Designing a nanobody against a HigA family antidote protein

The target was a HigA family addiction module antidote protein from Acidobacteriota.

Target sequence: MLFNPSHPGEVLKDYLGDMTVKEAARRLGVTRSNLSRILNGRAGISAAMSMRLAKAMPYTSPEFWLKMQLNYDLSKAQKSRQPKIKPFPARPHKELASASI

Starting nanobody, numbered sequentially along its chain: QVQLVESGGGSVQAGGSLRLSCAASGVTLSKYIMGWFRQAPGKQREFVAAITRRLSITYYADSVKGRFTITRDNAKNTMYLQMDSLKPEDTAVYYCNAARTPKDPGDADYWGQGTQVTVSS

Computed backbone of the complex, before any changes:
């Protein structure tokens, strides 16, 4: 089953509730601009930000935020047109068969 | 007064299933990030699963992913944890949690009293 993951910024917005971007940025120790870009889906969650978020929201972890970002990035990439790429050549089979002796 | 009451715990053999419920009164669950935590004897309380309030996005600890499913029924003001393929290491007291955002006075989460889950091999 494919789930279409939300951008981590949408999830973070849901966590913040009614807290203003200004106050959330102050509490996280980041600029308002940086946080706003994350909340609006224009920037991803870095490893450094994941550490800050885990401290601010204690039953989350840095891995929680990073895995969410990973899933989003992969889903977005999968929806883009994919170039055709051939696998790299394998080692010659006859060489490997000889070595198996 | 806010109360979260867990139910559905019990004993089951490994590979079995249980469904936990967390019924709320005095609070509307859809306004909170809801979660399940567990604590085995002598261990720290650990995160199991959570569901967000607006988007209903679910999150799972790696140890339970693919086996446990968190859901919420806003009409019944109840959260559920379906636990399948249970293992002895899932044995713990399970707590439901309603997480506050920072705008609530006091910033304290709401917790249930816990329900025991025991999985025998």
């Amino acid at each position: 089953m494919l789930f279409n993951p939300s951008h981590p910024g949408e999830v973070l917005k849901d966590y913040l509730g009614d807290m203003t971007v200004k106050e959330a940025a102050r509490r996280l120790g980041v600029t308002r601009s940086n946080l706003s870009r994350i909340l609006n889906g224009r920037a991803g969650i870095s490893a450094a930000m994941s550490m800050r978020l885990a401290k601010a929201m204690p039953y989350t972890s840095p891995e929680f935020w990073l895995k969410m970002q990973l899933n989003y990035d992969l889903s977005k990439a999968q929806k883009s047109r994919q170039p055709k790429i051939k696998p790299f050549p394998a080692r010659p089979h006859k060489e490997l068969a000889s070595a198996s002796i | 007064q806010v109360q979260l009451v867990e139910s559905g715990g019990g004993s089951v053999q490994a590979g079995g299933s249980l469904r936990l419920s967390c019924a709320a009164s005095g609070v509307t669950l859809s306004k909170y990030i809801m979660g399940w935590f567990r604590q085995a004897p002598g261990k720290q309380r650990e995160f199991v699963a959570a569901i967000t309030r607006r988007l209903s996005i679910t999150y799972y600890a790696d140890s339970v992913k693919g086996r446990f499913t968190i859901t919420r029924d806003n009409a019944k003001n109840t959260m559920y944890l379906q636990m399948d393929s249970l293992k002895p290491e899932d044995t713990a007291v399970y707590y439901c949690n309603a997480a506050r955002t920072p705008k609530d006075p006091g910033d304290a989460d709401y917790w249930g009293q816990g329900t025991q889950v025991t999985v025998s091999s």

All structures and effects on binding described here came from computation and remain untested by experiment.

With Tyr59Arg + Pro102Ala in the binder's CDR2 and CDR3, the target was predicted to be engaged worse than by the starting design. Neither version settled into a reliable pose, so contacts offered no explanation. The start remained the template for the next swaps.

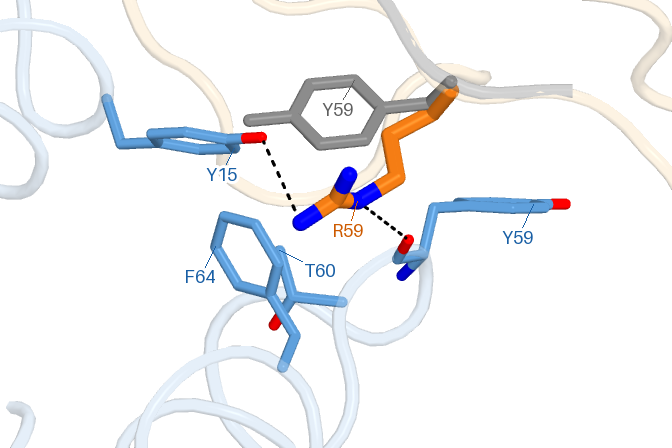
Tyr59Arg near target Tyr15, Tyr59, Thr60 and Phe64, with the old binder laid onto the new pose (old side chain gray, new orange, target blue). Throughout, dashed lines are the polar contacts of just the one model drawn; only those that persist from model to model count as bonds in the text.

With Tyr59Trp + Lys103Tyr, predicted binding improved greatly. A well-defined pose emerged. Binder Trp59 lay against target Tyr15, Tyr59, Thr60 and Phe64, and hydrogen-bonded to the backbone of target Tyr59. In CDR3, Tyr103 met target Met19 and Arg27. The broad indole plausibly suited its aromatic surroundings, though either swap could have contributed. This became the template.

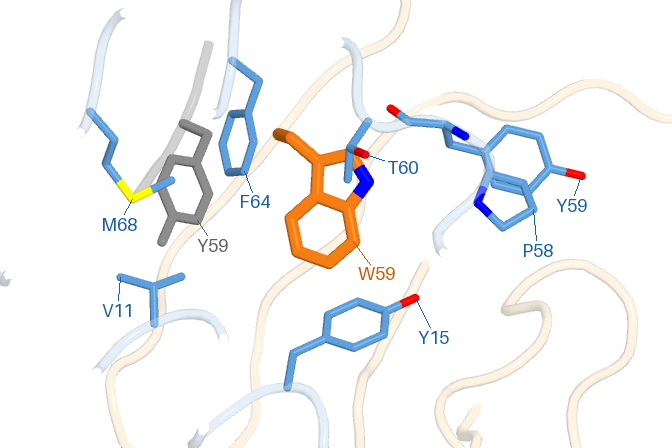
Tyr59Trp among target residues including Tyr15, Tyr59, Thr60 and Phe64.

Ile33Leu + Asp104Arg strongly destabilized the modeled complex. In the template, CDR1's Ile33 rested on target Tyr15, and CDR3's Asp104 grazed target Tyr59. Afterward, the binder had no dependable placement. Altered branching or reversed charge might have been responsible, and both swaps were dropped.

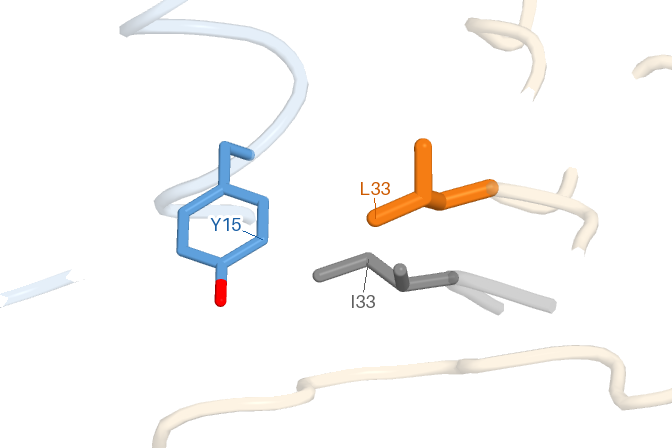
Ile33Leu beside target Tyr15.

Tyr103Pro placed the design below the template in predicted binding. Proline touched target Tyr15 instead of Met19 and Arg27, and binder Pro105 lost contact with target Tyr59. Its small, rigid ring probably shortened the loop's reach and shifted its path. Tyrosine stayed.

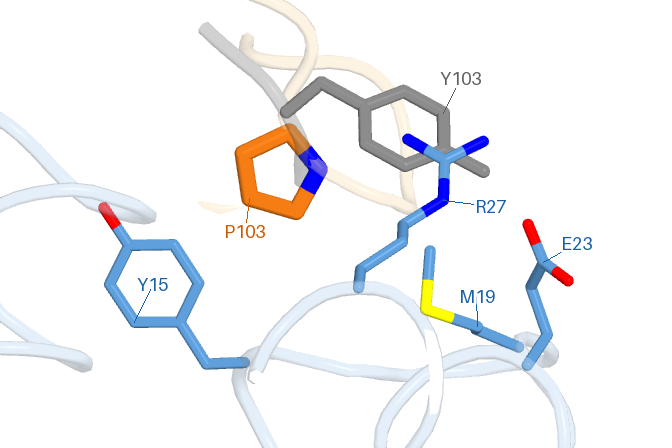
Tyr103Pro with target Tyr15, Met19, Glu23 and Arg27.

In terms of expected binding, Tyr103Arg + Asp104Glu made the binder far inferior to the template. The pose became uncertain. Putting a positive charge where tyrosine had met target Met19 and the positive Arg27 may have been unfavorable, but the longer acid at 104 could also have mattered. Neither was kept.

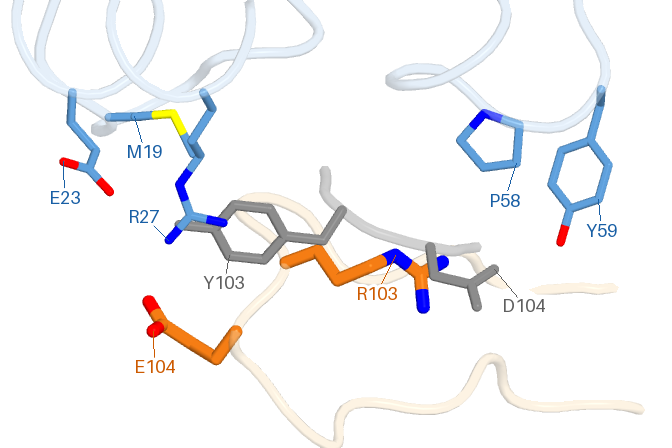
Tyr103Arg + Asp104Glu near target Met19, Arg27, Pro58 and Tyr59.

With Thr58Pro + Ala99Arg in place, the modeled binder engaged the target better than the template did. CDR2 position 58 only brushed target Phe64, before and after. In CDR3, Ala99 had made no lasting contact, whereas the longer arginine hydrogen-bonded to target Tyr15. Binder Pro105 gained contact with target Pro58, while binder Phe37 lost its contact with target Tyr59, and Trp59 its hydrogen bond. Arginine's reach was a plausible benefit, though proline may have helped by stiffening CDR2. The pair entered the template.

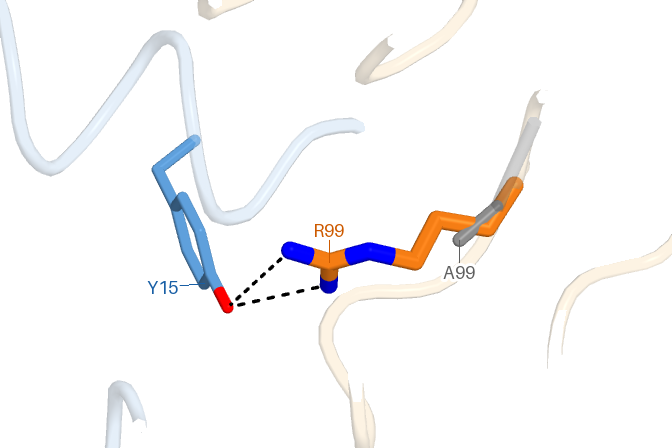
Ala99Arg beside target Tyr15.

As for Pro102Gly, predicted binding suffered badly. This CDR3 proline had nestled against target Tyr15, Leu16 and Met19, while glycine offered just a backbone hydrogen bond to Tyr15. Losing a nonpolar ring and loosening the loop probably cost more than that bond returned, so proline stayed.

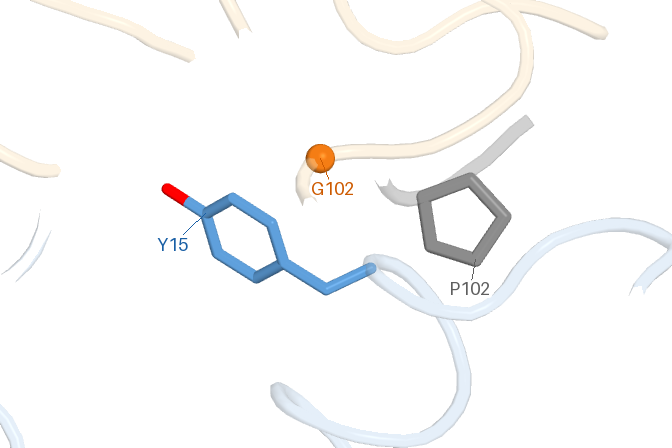
Pro102Gly beside target Tyr15, with the old binder laid onto the new pose.

Ile57Ala + Arg99Asn greatly weakened the computed complex. CDR2's Ile57 had bridged target Val11 and Phe64, but alanine reached only Val11, and asparagine lost arginine's bond to target Tyr15. Binder Arg53 also lost its bond to the Tyr15 backbone, and Trp59 its contact with target Tyr59. New contacts from binder Phe37 to target Tyr59 and binder Thr52 to target Asp14 apparently could not offset the shortened side chains. The template was unchanged.

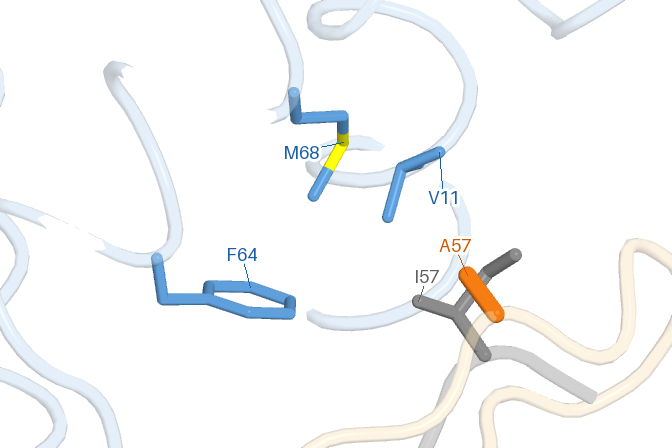
Ile57Ala with target Val11, Phe64 and Met68.

Leu55Lys + Arg100Thr ranked far below the template in predicted binding. CDR2's Leu55 had covered target Glu10, Val11 and Asp14. Lysine formed a salt bridge with Glu10 and kept the contact and backbone hydrogen bond to Asp14, but left Val11. In CDR3, threonine lost Arg100's salt bridge to target Asp18, and binder Arg53 also slipped off target Gly17. The new charge pair seemingly fell short of covering these losses, and both swaps were discarded.

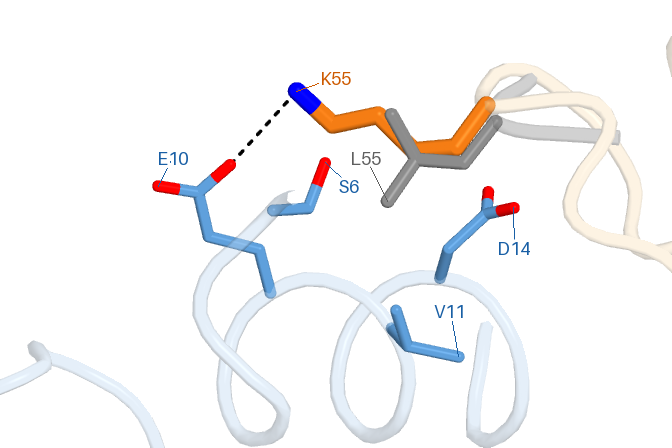
Leu55Lys with target Ser6, Glu10, Val11 and Asp14.

For binding the target, Ile33Phe + Arg99Val was expected to be much poorer than the template. Both original residues had contacted target Tyr15, and the variant had no trustworthy pose. Phenylalanine may have crowded that ring, and valine's side chain could not supply arginine's hydrogen bond. Neither swap was retained.

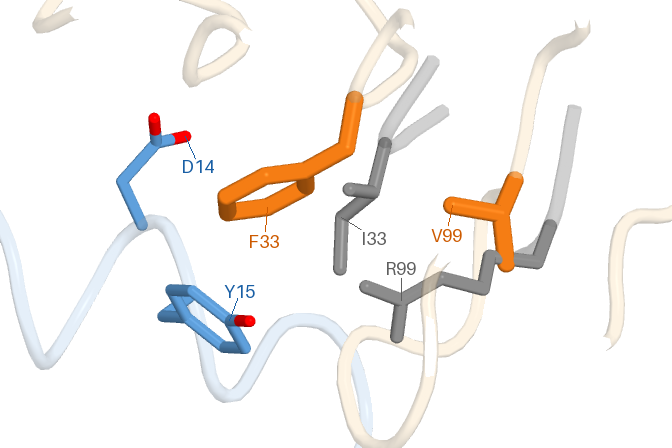
Ile33Phe + Arg99Val near target Asp14 and Tyr15.

With Trp59Tyr + Tyr103Arg in place, the target was predicted to be held far less well. Binder Trp59 had still occupied its aromatic patch, while Tyr103 by now only skimmed target Tyr15. No clear pose survived, leaving each swap's share of the loss unresolved. The template stood.

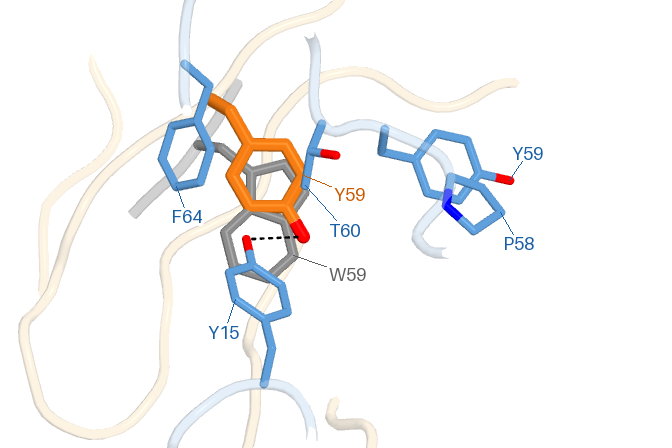
Trp59Tyr with target Tyr15, Pro58, Tyr59, Thr60 and Phe64.

With Leu55Phe, computed binding fell sharply. The ring kept leucine's neighbors on the target and added Ser6, but the backbone hydrogen bond to Asp14 disappeared. Elsewhere, binder Arg53 gained a salt bridge to target Asp14, Trp59 regained its hydrogen bond and Pro102 reached target Met57, while Pro105 left target Pro58. Despite the added contacts, the bulky ring may have displaced CDR2 from a better seat. Leucine stayed.

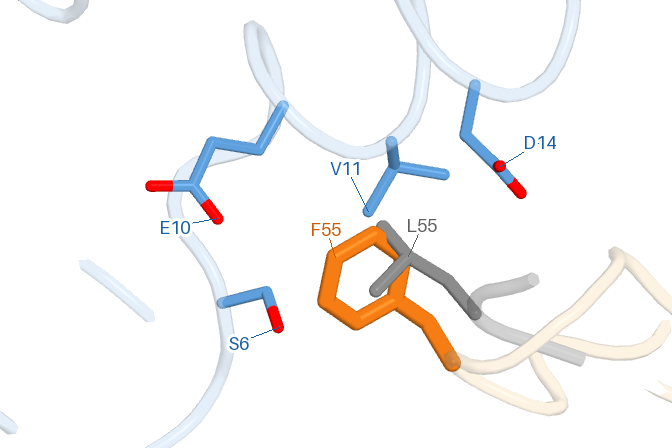
Leu55Phe with target Ser6, Glu10, Val11 and Asp14.

Trp59Tyr on its own markedly destabilized the predicted complex. Tyrosine touched the same target residues, Tyr15, Tyr59, Thr60 and Phe64, although binder Pro105 lost target Pro58. This isolated the value of tryptophan, whose larger ring system probably filled the patch more completely. It remained in the template.

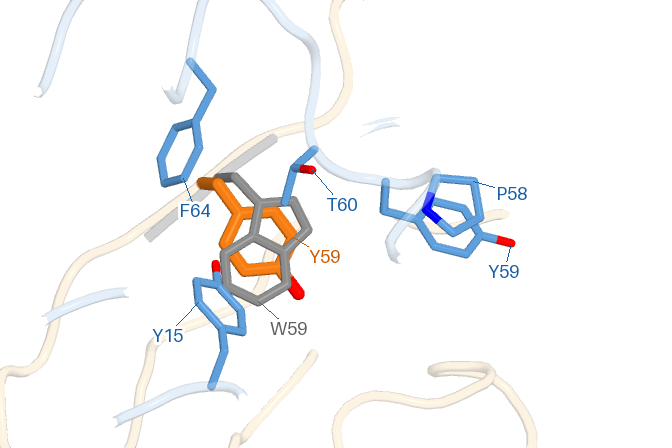
Trp59Tyr alone, with target Tyr15, Pro58, Tyr59, Thr60 and Phe64.

Ile33Phe + Leu55Ile put the design well beneath the template in modeled binding. The original residues had leaned on target Tyr15 and on Glu10, Val11 and Asp14, respectively, but the variant could not be placed with confidence. Ile33Phe had accompanied such a result before, making it a suspect without clearing Leu55Ile. Both were dropped.

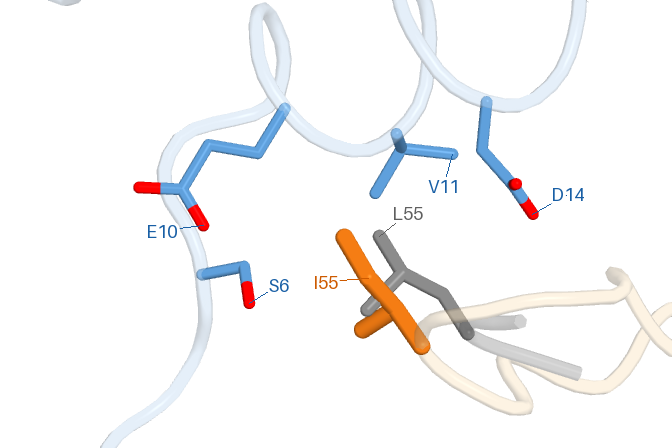
Leu55Ile with target Ser6, Glu10, Val11 and Asp14.

In terms of predicted binding, Arg53Phe left the binder far inferior to the template. This CDR2 arginine had lain along target Asp14 and Gly17, hydrogen-bonding to the backbones of Asp14 and Tyr15, while its own backbone also bonded to Asp14. With phenylalanine, the pose was no longer defined, probably because the ring had no donors for the target's backbone carbonyls. Arginine was kept.

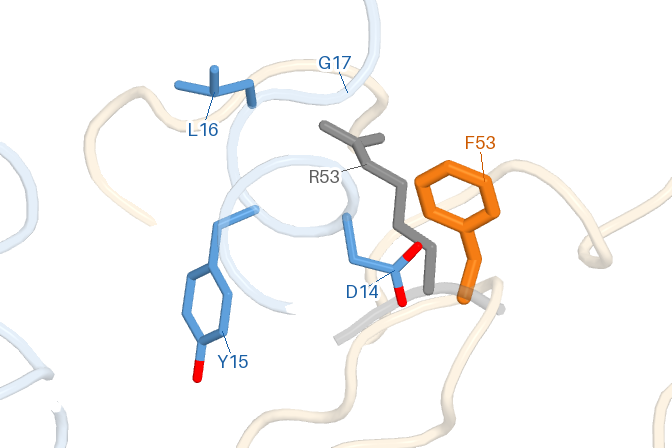
Arg53Phe with target Asp14, Tyr15, Leu16 and Gly17.

With Thr101Met in place, the target was predicted to be engaged better than by the template. The CDR3 threonine had found no stable partner, whereas methionine reached target Met19. Its longer, flexible side chain likely extended the nonpolar contact beside binder Pro102. This became the template.

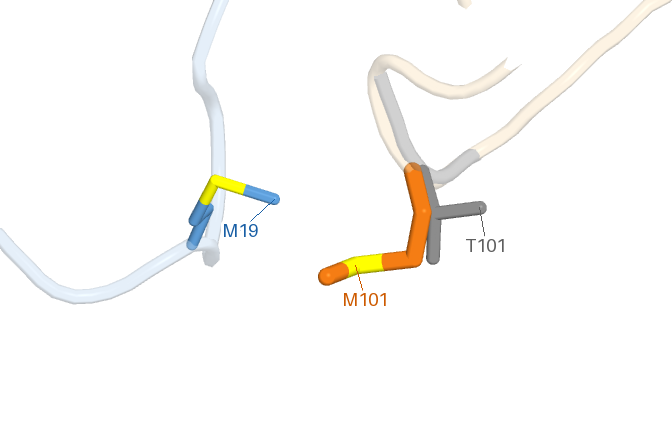
Thr101Met beside target Met19.

With Leu55Val, expected binding was essentially unaffected. Valine lost contact with target Val11 but still touched Glu10 and Asp14, and kept the backbone hydrogen bond to Asp14. The Val11 contact therefore seemed dispensable at this position. Without a gain, the template kept leucine.

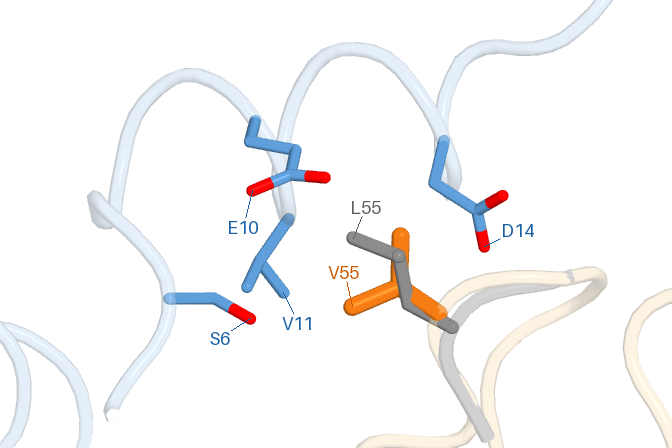
Leu55Val with target Ser6, Glu10, Val11 and Asp14.

The best design carried Thr58Pro + Tyr59Trp + Ala99Arg + Thr101Met + Lys103Tyr. It had a confidently modeled interface and was predicted to bind far better than the start.

Final sequence: QVQLVESGGGSVQAGGSLRLSCAASGVTLSKYIMGWFRQAPGKQREFVAAITRRLSIPWYADSVKGRFTITRDNAKNTMYLQMDSLKPEDTAVYYCNARRMPYDPGDADYWGQGTQVTVSS

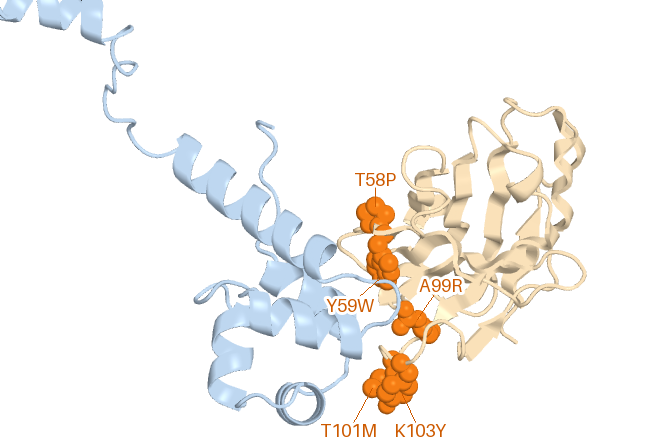
The final complex, with the target pale blue, the binder pale orange and side chains that differ from the start as orange spheres.

The predictions favored a binder that surrounded target Tyr15 and covered the nonpolar surface on either side. On one side, binder Trp59 supplied a large aromatic face for target Tyr15, Tyr59, Thr60 and Phe64, supported by Ile57 on target Val11 and Phe64 and by framework Phe47 and CDR3's Pro105 on target Tyr59. On the other, binder Met101, Pro102 and Tyr103 gathered around target Met19, favoring a long nonpolar chain, a rigid ring and an aromatic ring, respectively. Binder Ile33 and Arg99 met Tyr15 directly.

Among polar contacts, the models favored hydrogen bonds from binder residues 52 to 55 to target Asp14, with arginine at 53 and a modest aliphatic residue, leucine or valine, at 55. The final design also kept Arg100 paired with target Asp18. The predictions argued against tyrosine at binder position 59, phenylalanine at 53 or 55, glycine at 102 and proline at 103. Replacing Ile33, shortening Ile57, Arg99 or Arg100, and placing arginine at 103 or 104 also looked risky, though those swaps were only tested in pairs.